Side-chain requirements for a nanobody against a Gordonia DUF1330 protein

A surface that mixes hydrophobic and polar side chains asks a binder to cover the former while replacing the water stripped from the latter. The site examined on the DUF1330 domain-containing protein from Gordonia sp. posed this problem, with largely nonpolar strands beside helices bearing leucine, glutamine, aspartate and arginine. All structures and outcomes described here were computed, and remain predictions untested by experiment.

Target sequence: MELCCLIWATQGNAEGATEYEDEVLALLPDYGGEVVARAIGPGLDDMPHETQFLRLPDQQSLDAYLGDPRRLELNDQREELIERTIVYPVRVTGHR

Starting nanobody sequence: EVQLVESGGGLVQAGGSLRLSCVASGIDISRRMMAWYRQPPGNERDWVATIFLSSTDYADSVKGRFTVSRDNAKNTLYLQMNSLEPEDTATYYCWDYSNEIWGQGTLVTVSS

Predicted complex (target, then binder):
């Protein structure tokens, strides 16, 4: 399954939000997941700070990733650093 | 503040039907990737169904028996459960992938 994740940092916290995302995305391989692509944007209005395309094997892997204790330990940091997230399913296509 | 409130659970005989509701506030569910999960007594939470726009997907154990839908005017997610089996006994939760929040759950008990 493939997901698009759009992320806005709280004001003044773009670098901290990127560091938080570095930590949680690093857990994906433990669940057979990968970051297909990750883009850093301006983080203004309708233009997110991060656009991420993620791939996981199935729904069970996504559920396990979201419930990982190492992610849950970072919830206070997430609340401080992340203002808004949008997540939806996509089909990633390649230009090869 | 985003809140999800499930209802419609209860006691039902095997082979029966129930419709669960999840009323959302603070978000517009019409454009959200939403899911139903269930937690059987003494077990971990299991995925049941996902809906995004017109797209739906189901766990193999419920395919053909359960239907996820929504009413955008009421900002409400539904789970229609038909041909219920004792193994469907669980607390049912709705989930918003964008805000990573759970509802409080509604208990479904299926008796033989």

Residues were numbered sequentially along each chain, not by an antibody scheme. In the starting design, the initial lead, binder Met33 in CDR1 and Phe52 in CDR2 lay against target Tyr88 and Pro89, while framework residues Tyr37 and Trp47 met target Gln59. The binder's CDR3 spanned strand and helices through Tyr97, Ser98 and Glu100.

The predicted effect on affinity of Trp95 to Thr with Tyr97 to Lys, both in CDR3, was strongly detrimental. Trp95 had only grazed target Leu66, whereas Tyr97 had hydrogen-bonded to target Gln59 and rested against Leu62, Leu66 and Val87. The mutant could not be placed reliably. A charged lysine would probably suit those nonpolar neighbours poorly, although the mutations were not separated.

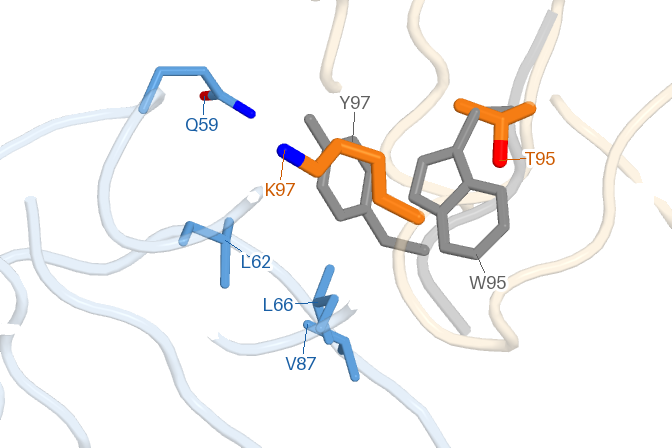
Tyr97 to Lys and Trp95 to Thr laid onto the earlier pose, with old side chains gray, new ones orange, and target Gln59, Leu62, Leu66 and Val87 blue. The close-ups each come from a single predicted structure, whose polar contacts are dashed; some don't hold up in repeat predictions, and the text doesn't count them.

The modelled interface after Phe52 to Tyr and Tyr97 to Trp was plausibly far less stable. The original rings had covered target Tyr88 and Pro89 and the patch around Leu66, respectively, and no dependable binding geometry emerged for their replacements. Aromatic character alone seemed insufficient at one or both positions.

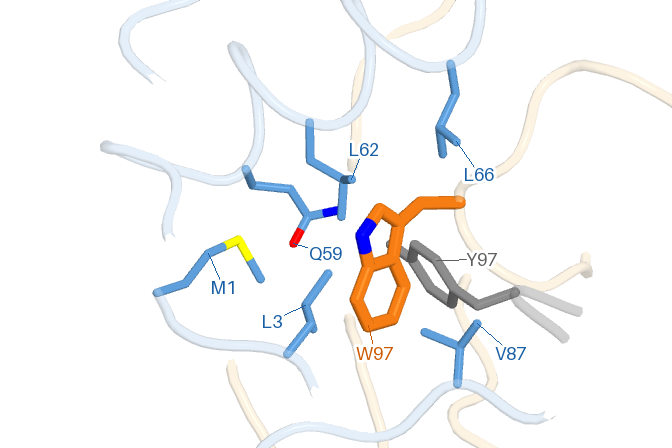
Tyr97 to Trp laid onto the earlier pose, near target Gln59, Leu62, Leu66 and Val87.

In the presence of Ser98 to Gln and Glu100 to Phe, predicted binding appeared diminished. Ser98 had hydrogen-bonded to the backbone of target Val87, and Glu100 had formed a salt bridge with target Arg71. The new contacts were uncertain, but phenylalanine cannot supply that charge pairing, which may have contributed.

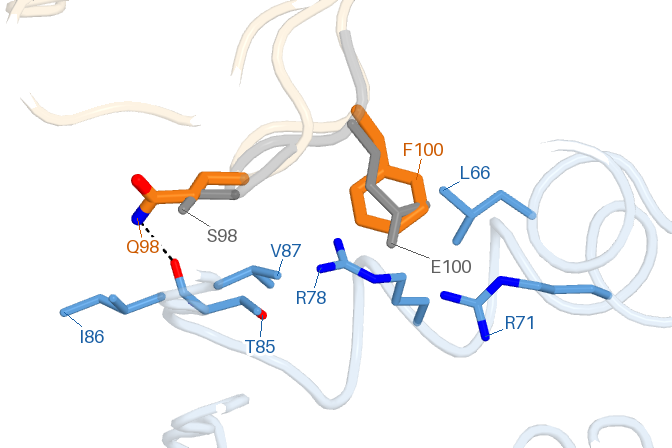
Ser98 to Gln and Glu100 to Phe, with target Arg71, Arg78, Ile86 and Val87.

With Phe52 to Gly, computed binding weakened sharply. Glycine left no side chain to cover target Tyr88 and Pro89, and the mutant found no convincing orientation. Aromatic rings pack well against both tyrosine and proline, so this single mutation probably removed an important anchor.

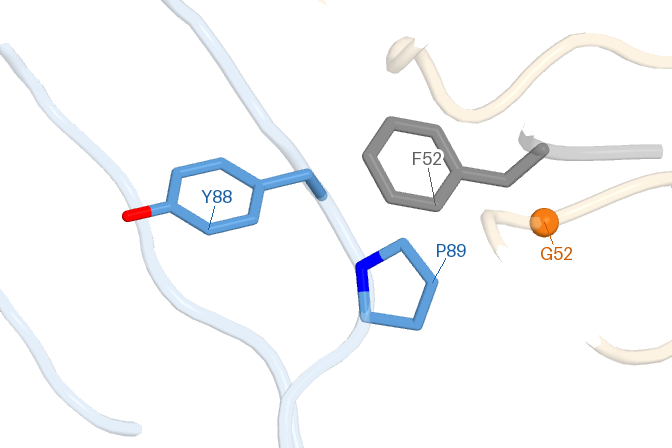
Phe52 to Gly beside target Tyr88 and Pro89.

The expected effect on affinity of Arg32 to Glu, in CDR1, with Tyr97 to Thr was detrimental. Arg32 had merely brushed target Thr85, while Tyr97 had linked target Gln59 to the nearby hydrophobic patch. Threonine was probably too short to do the same, but the complex was poorly defined and the charge reversal could also have mattered.

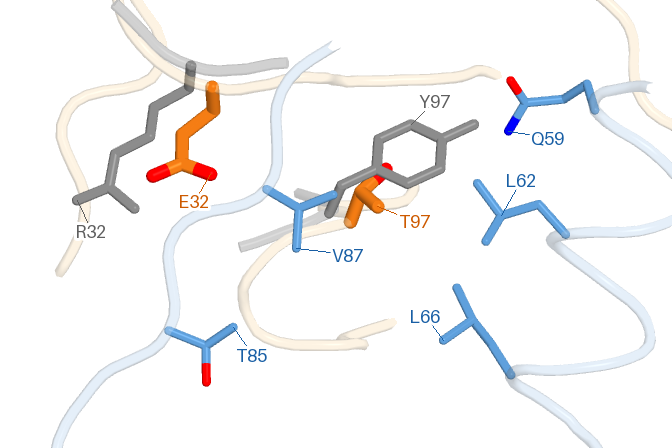
Tyr97 to Thr and Arg32 to Glu, with target Gln59, Leu66, Thr85 and Val87.

After Phe52 to Met and Ser98 to Met, the predicted interface was plausibly much less stable. Flexible chains replaced the ring on target Tyr88 and Pro89 and the small polar residue at the backbone of target Val87. Neither methionine could be located with confidence, and their shares of the loss were unknown.

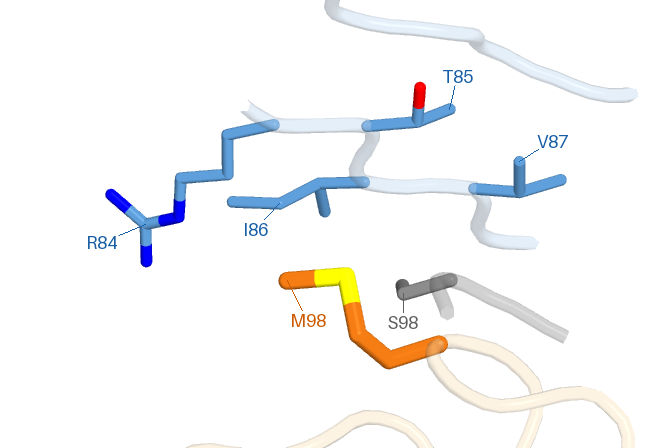
Ser98 to Met alongside target Arg84, Thr85, Ile86 and Val87.

In the presence of Asp28 to Ile and Arg32 to Leu, both in CDR1, modelled binding appeared enhanced. Position 28 made no persistent target contact before or after, and Leu32 lost the arginine's marginal contact with target Thr85. Elsewhere, binder Glu100 gained a salt bridge with target Arg78. Contacts at the mutated positions did not explain the gain, which may have been indirect. This mutant became the current lead.

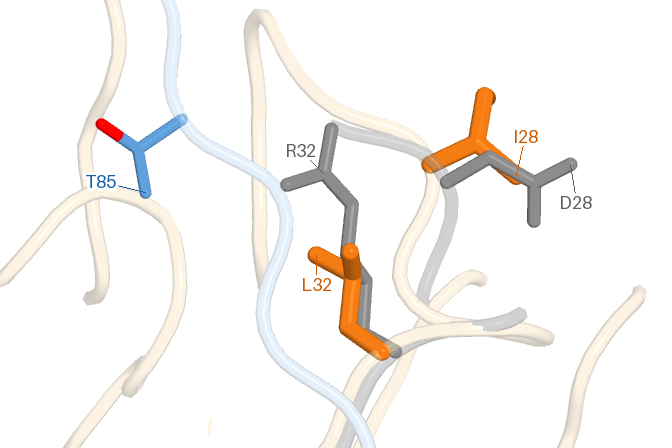
Arg32 to Leu and Asp28 to Ile, with target Thr85.

With Met33 to Trp added to that lead, predicted binding improved. The methionine had touched target Leu3 and Pro89 in this background; tryptophan kept both and also reached Met1, Leu62, Val87 and Tyr88. Its broad indole ring presumably buried more of this nonpolar surface, and the mutation was carried forward.

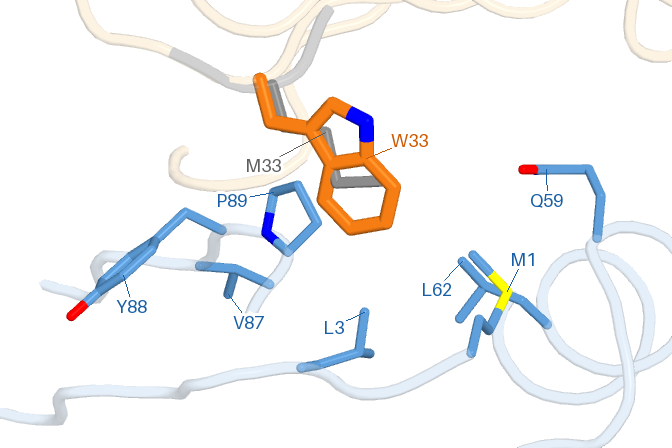
Met33 to Trp among target Met1, Leu3, Leu62, Val87, Tyr88 and Pro89.

The computed effect on affinity of Phe52 to Ile with Tyr97 to Phe was severely detrimental. In the current lead, Phe52 still covered target Tyr88 and Pro89, and Tyr97 hydrogen-bonded to target Gln59 while touching Leu66. The mutant gave no trustworthy arrangement; losing the ring at 52, the hydroxyl at 97, or both could have been responsible.

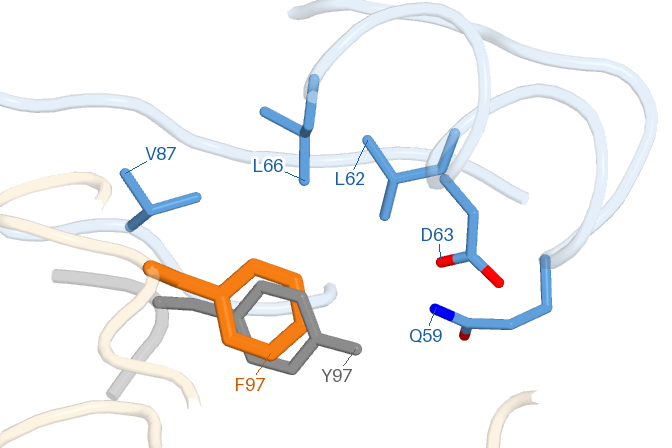
Tyr97 to Phe near target Gln59, Leu62, Asp63, Leu66 and Val87.

The modelled interface after Trp33 to Phe and Ser98 to His was plausibly far less stable. Trp33 had spread across the patch around target Leu3, and Ser98 had lain against target Ile86 while bonding to the Val87 backbone. A smaller ring at 33 or a bulkier residue at 98 might have spoiled the fit, but the geometry remained unresolved.

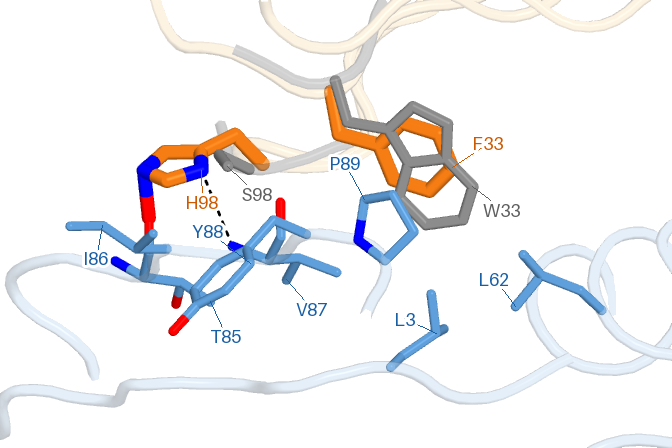
Trp33 to Phe and Ser98 to His, with target Leu3, Ile86, Val87 and Tyr88.

In the presence of Phe52 to Gly and Glu100 to Leu, predicted binding appeared greatly diminished. Leucine could not reproduce the glutamate's salt bridges with target Arg71 and Arg78, and no clear binding mode was found. Because glycine at 52 had already been very damaging alone, the cost of removing the charge could not be judged.

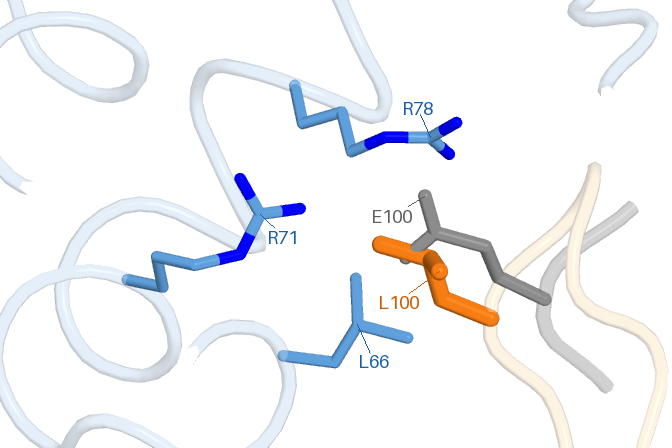
Glu100 to Leu near target Leu66, Arg71 and Arg78.

With Trp33 to Ile, computed binding weakened markedly. The indole's broad coverage, including target Leu3, Leu62 and Tyr88, gave way to an ill-defined complex. Since methionine had been tolerated here, lost size or aromaticity was an incomplete explanation; the short, β-branched isoleucine perhaps lacked the necessary reach or shape.

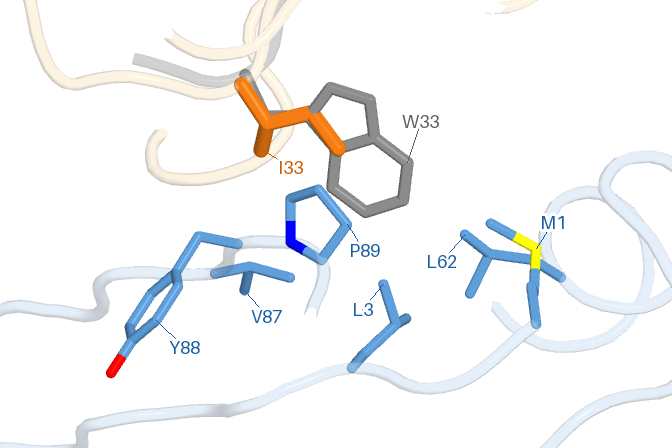
Trp33 to Ile among target Met1, Leu3, Leu62, Val87, Tyr88 and Pro89.

The expected effect on affinity of Phe52 to Leu with Tyr97 to Phe was highly detrimental. Leu52 retained target Pro89 but lost Tyr88, and Phe97 stayed against target Leu66 without the hydrogen bond to Gln59. Each conservative mutation thus preserved only part of the original interaction, and either loss could have mattered.

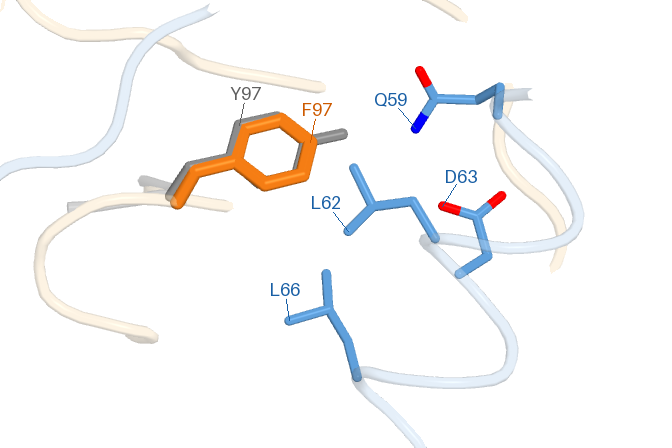
Tyr97 to Phe with target Gln59, Leu62, Asp63 and Leu66.

After Tyr97 to Trp and Ser98 to Phe, the predicted interface was plausibly much less stable. These CDR3 neighbours had hydrogen-bonded to target Gln59 and the Val87 backbone, respectively. Enlarging both may have crowded the loop against the target, although the mutant's placement was too uncertain to show this.

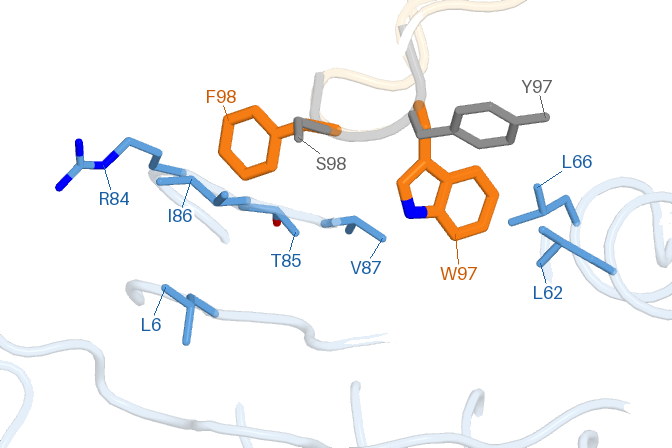
Tyr97 to Trp and Ser98 to Phe laid onto the earlier pose, near target Leu62, Leu66, Ile86 and Val87.

In the presence of Ser98 to Gln alone, modelled binding appeared diminished. Glutamine kept the serine's contacts with target Ile86 and the Val87 backbone, adding packing against Thr85 and a backbone hydrogen bond to Arg78. Binder Asn99 also gained a backbone hydrogen bond to that arginine. These contacts did not explain the decline, which might have reflected the cost of ordering a longer side chain.

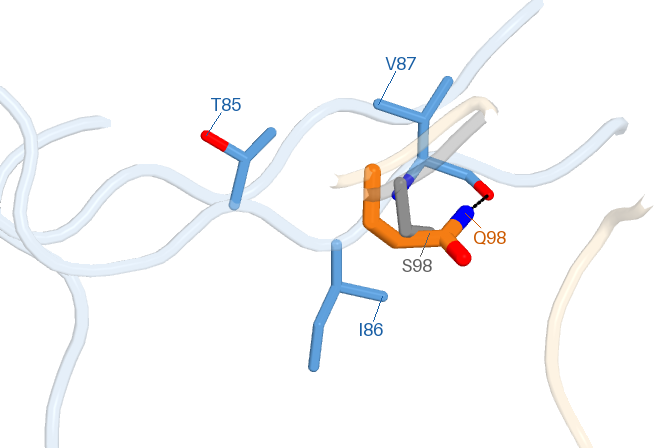
Ser98 to Gln alongside target Thr85, Ile86 and Val87.

With Phe52 to Ile alone, predicted binding weakened greatly. Isoleucine still touched target Tyr88 and Pro89, and binder Ser98 gained a backbone hydrogen bond to target Arg78, so no missing partner accounted for the result. A flat aromatic face probably matched this surface better than a branched aliphatic chain.

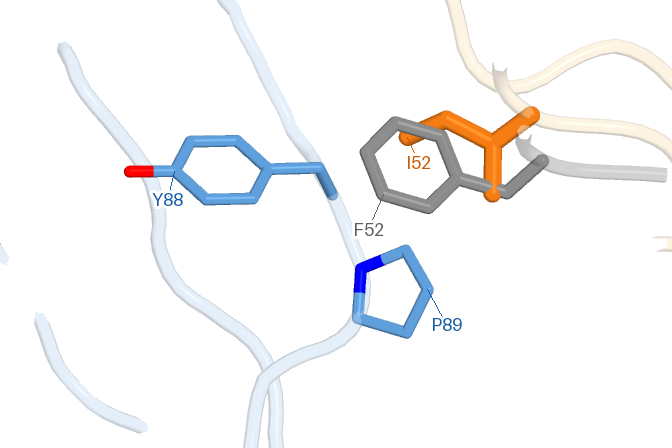
Phe52 to Ile beside target Tyr88 and Pro89.

The computed effect on affinity of Trp33 to Met with Thr50 to Asn, in CDR2, was beneficial. The restored methionine kept target Leu3, Tyr88 and Pro89 but gave up Met1, Leu62 and Val87. Where Thr50 had scarcely reached target Gln59, Asn50 hydrogen-bonded to it, and binder Tyr97 regained contact with target Val87. This mutant became the current lead. It differed only at position 50 from the earlier lead that Trp33 had surpassed, which pointed to the asparagine, whose amide can both donate and accept hydrogen bonds, as a source of the gain.

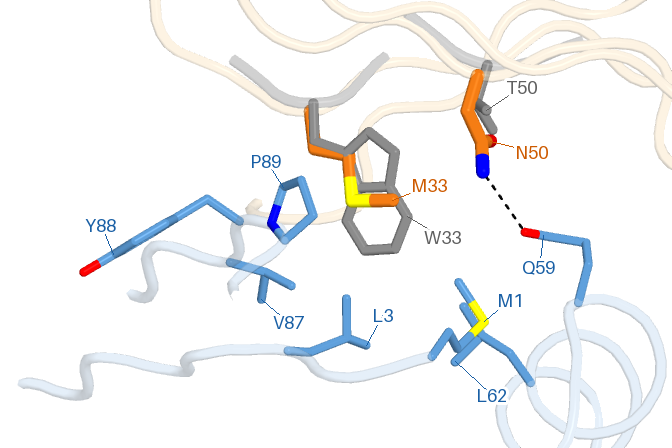
Trp33 to Met and Thr50 to Asn, with target Leu3, Gln59, Tyr88 and Pro89.

The modelled interface after Phe52 to Ile and Tyr97 to Val was plausibly far less stable. Phe52 had covered target Tyr88 and Pro89, and Tyr97 had engaged target Gln59, Leu66 and Val87. No credible complex emerged without these rings. Valine could not supply the tyrosine's hydrogen bond, but isoleucine at 52 might alone have explained the loss.

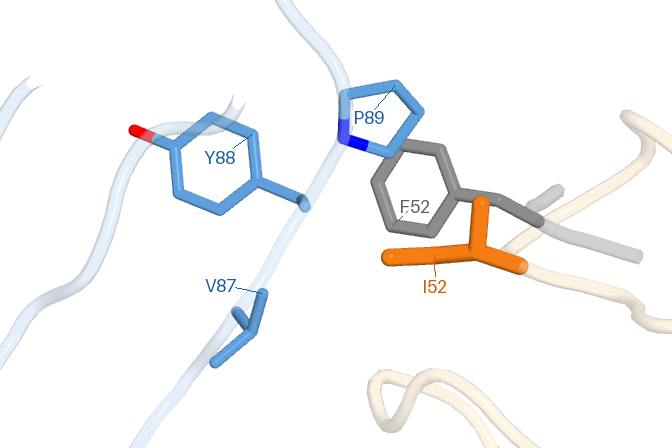
Phe52 to Ile near target Val87, Tyr88 and Pro89.

The best design overall therefore carried Asp28 to Ile, Arg32 to Leu and Thr50 to Asn, with position 33 back at methionine. It was predicted to bind far better than the starting nanobody, through an interface modelled with moderate confidence.

Final nanobody sequence: EVQLVESGGGLVQAGGSLRLSCVASGIIISRLMMAWYRQPPGNERDWVANIFLSSTDYADSVKGRFTVSRDNAKNTLYLQMNSLEPEDTATYYCWDYSNEIWGQGTLVTVSS

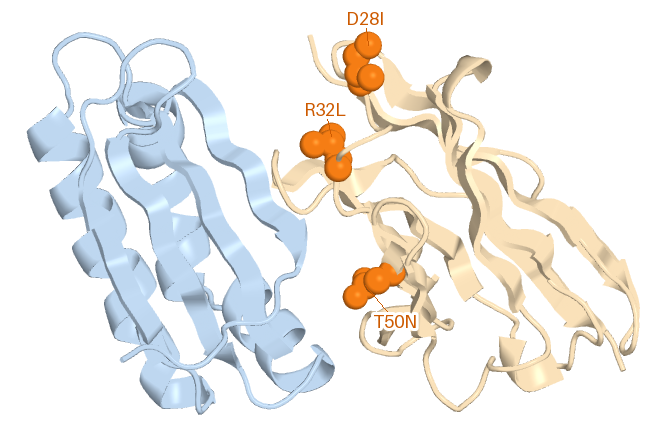
The final complex, with the target pale blue, the binder pale orange, and side chains differing from the start as orange spheres.

Taken together, the predictions favored a binder that covered the target's Leu3, Tyr88 and Pro89 with closely fitting hydrophobic side chains: phenylalanine at 52, and methionine or tryptophan at 33. Tryptophan was preferred alongside Thr50 but was never combined with Asn50. They also favored surrounding target Gln59 with hydrogen bonds from binder Tyr37, Asn50 and Tyr97, with Trp47 packed against it and the Tyr97 ring on target Leu66 and Val87. A small serine at binder position 98 suited the target's strand backbone, and glutamate at 100 paired with target Arg71 and Arg78, although positions 97 and 100 were never mutated alone. At the binder's periphery, nonpolar residues at 28 and 32 were favored as a pair. The predictions argued against glycine or isoleucine at 52, isoleucine at 33 and glutamine at 98, and against every tested combination that replaced Phe52, Tyr97, Ser98 or Glu100.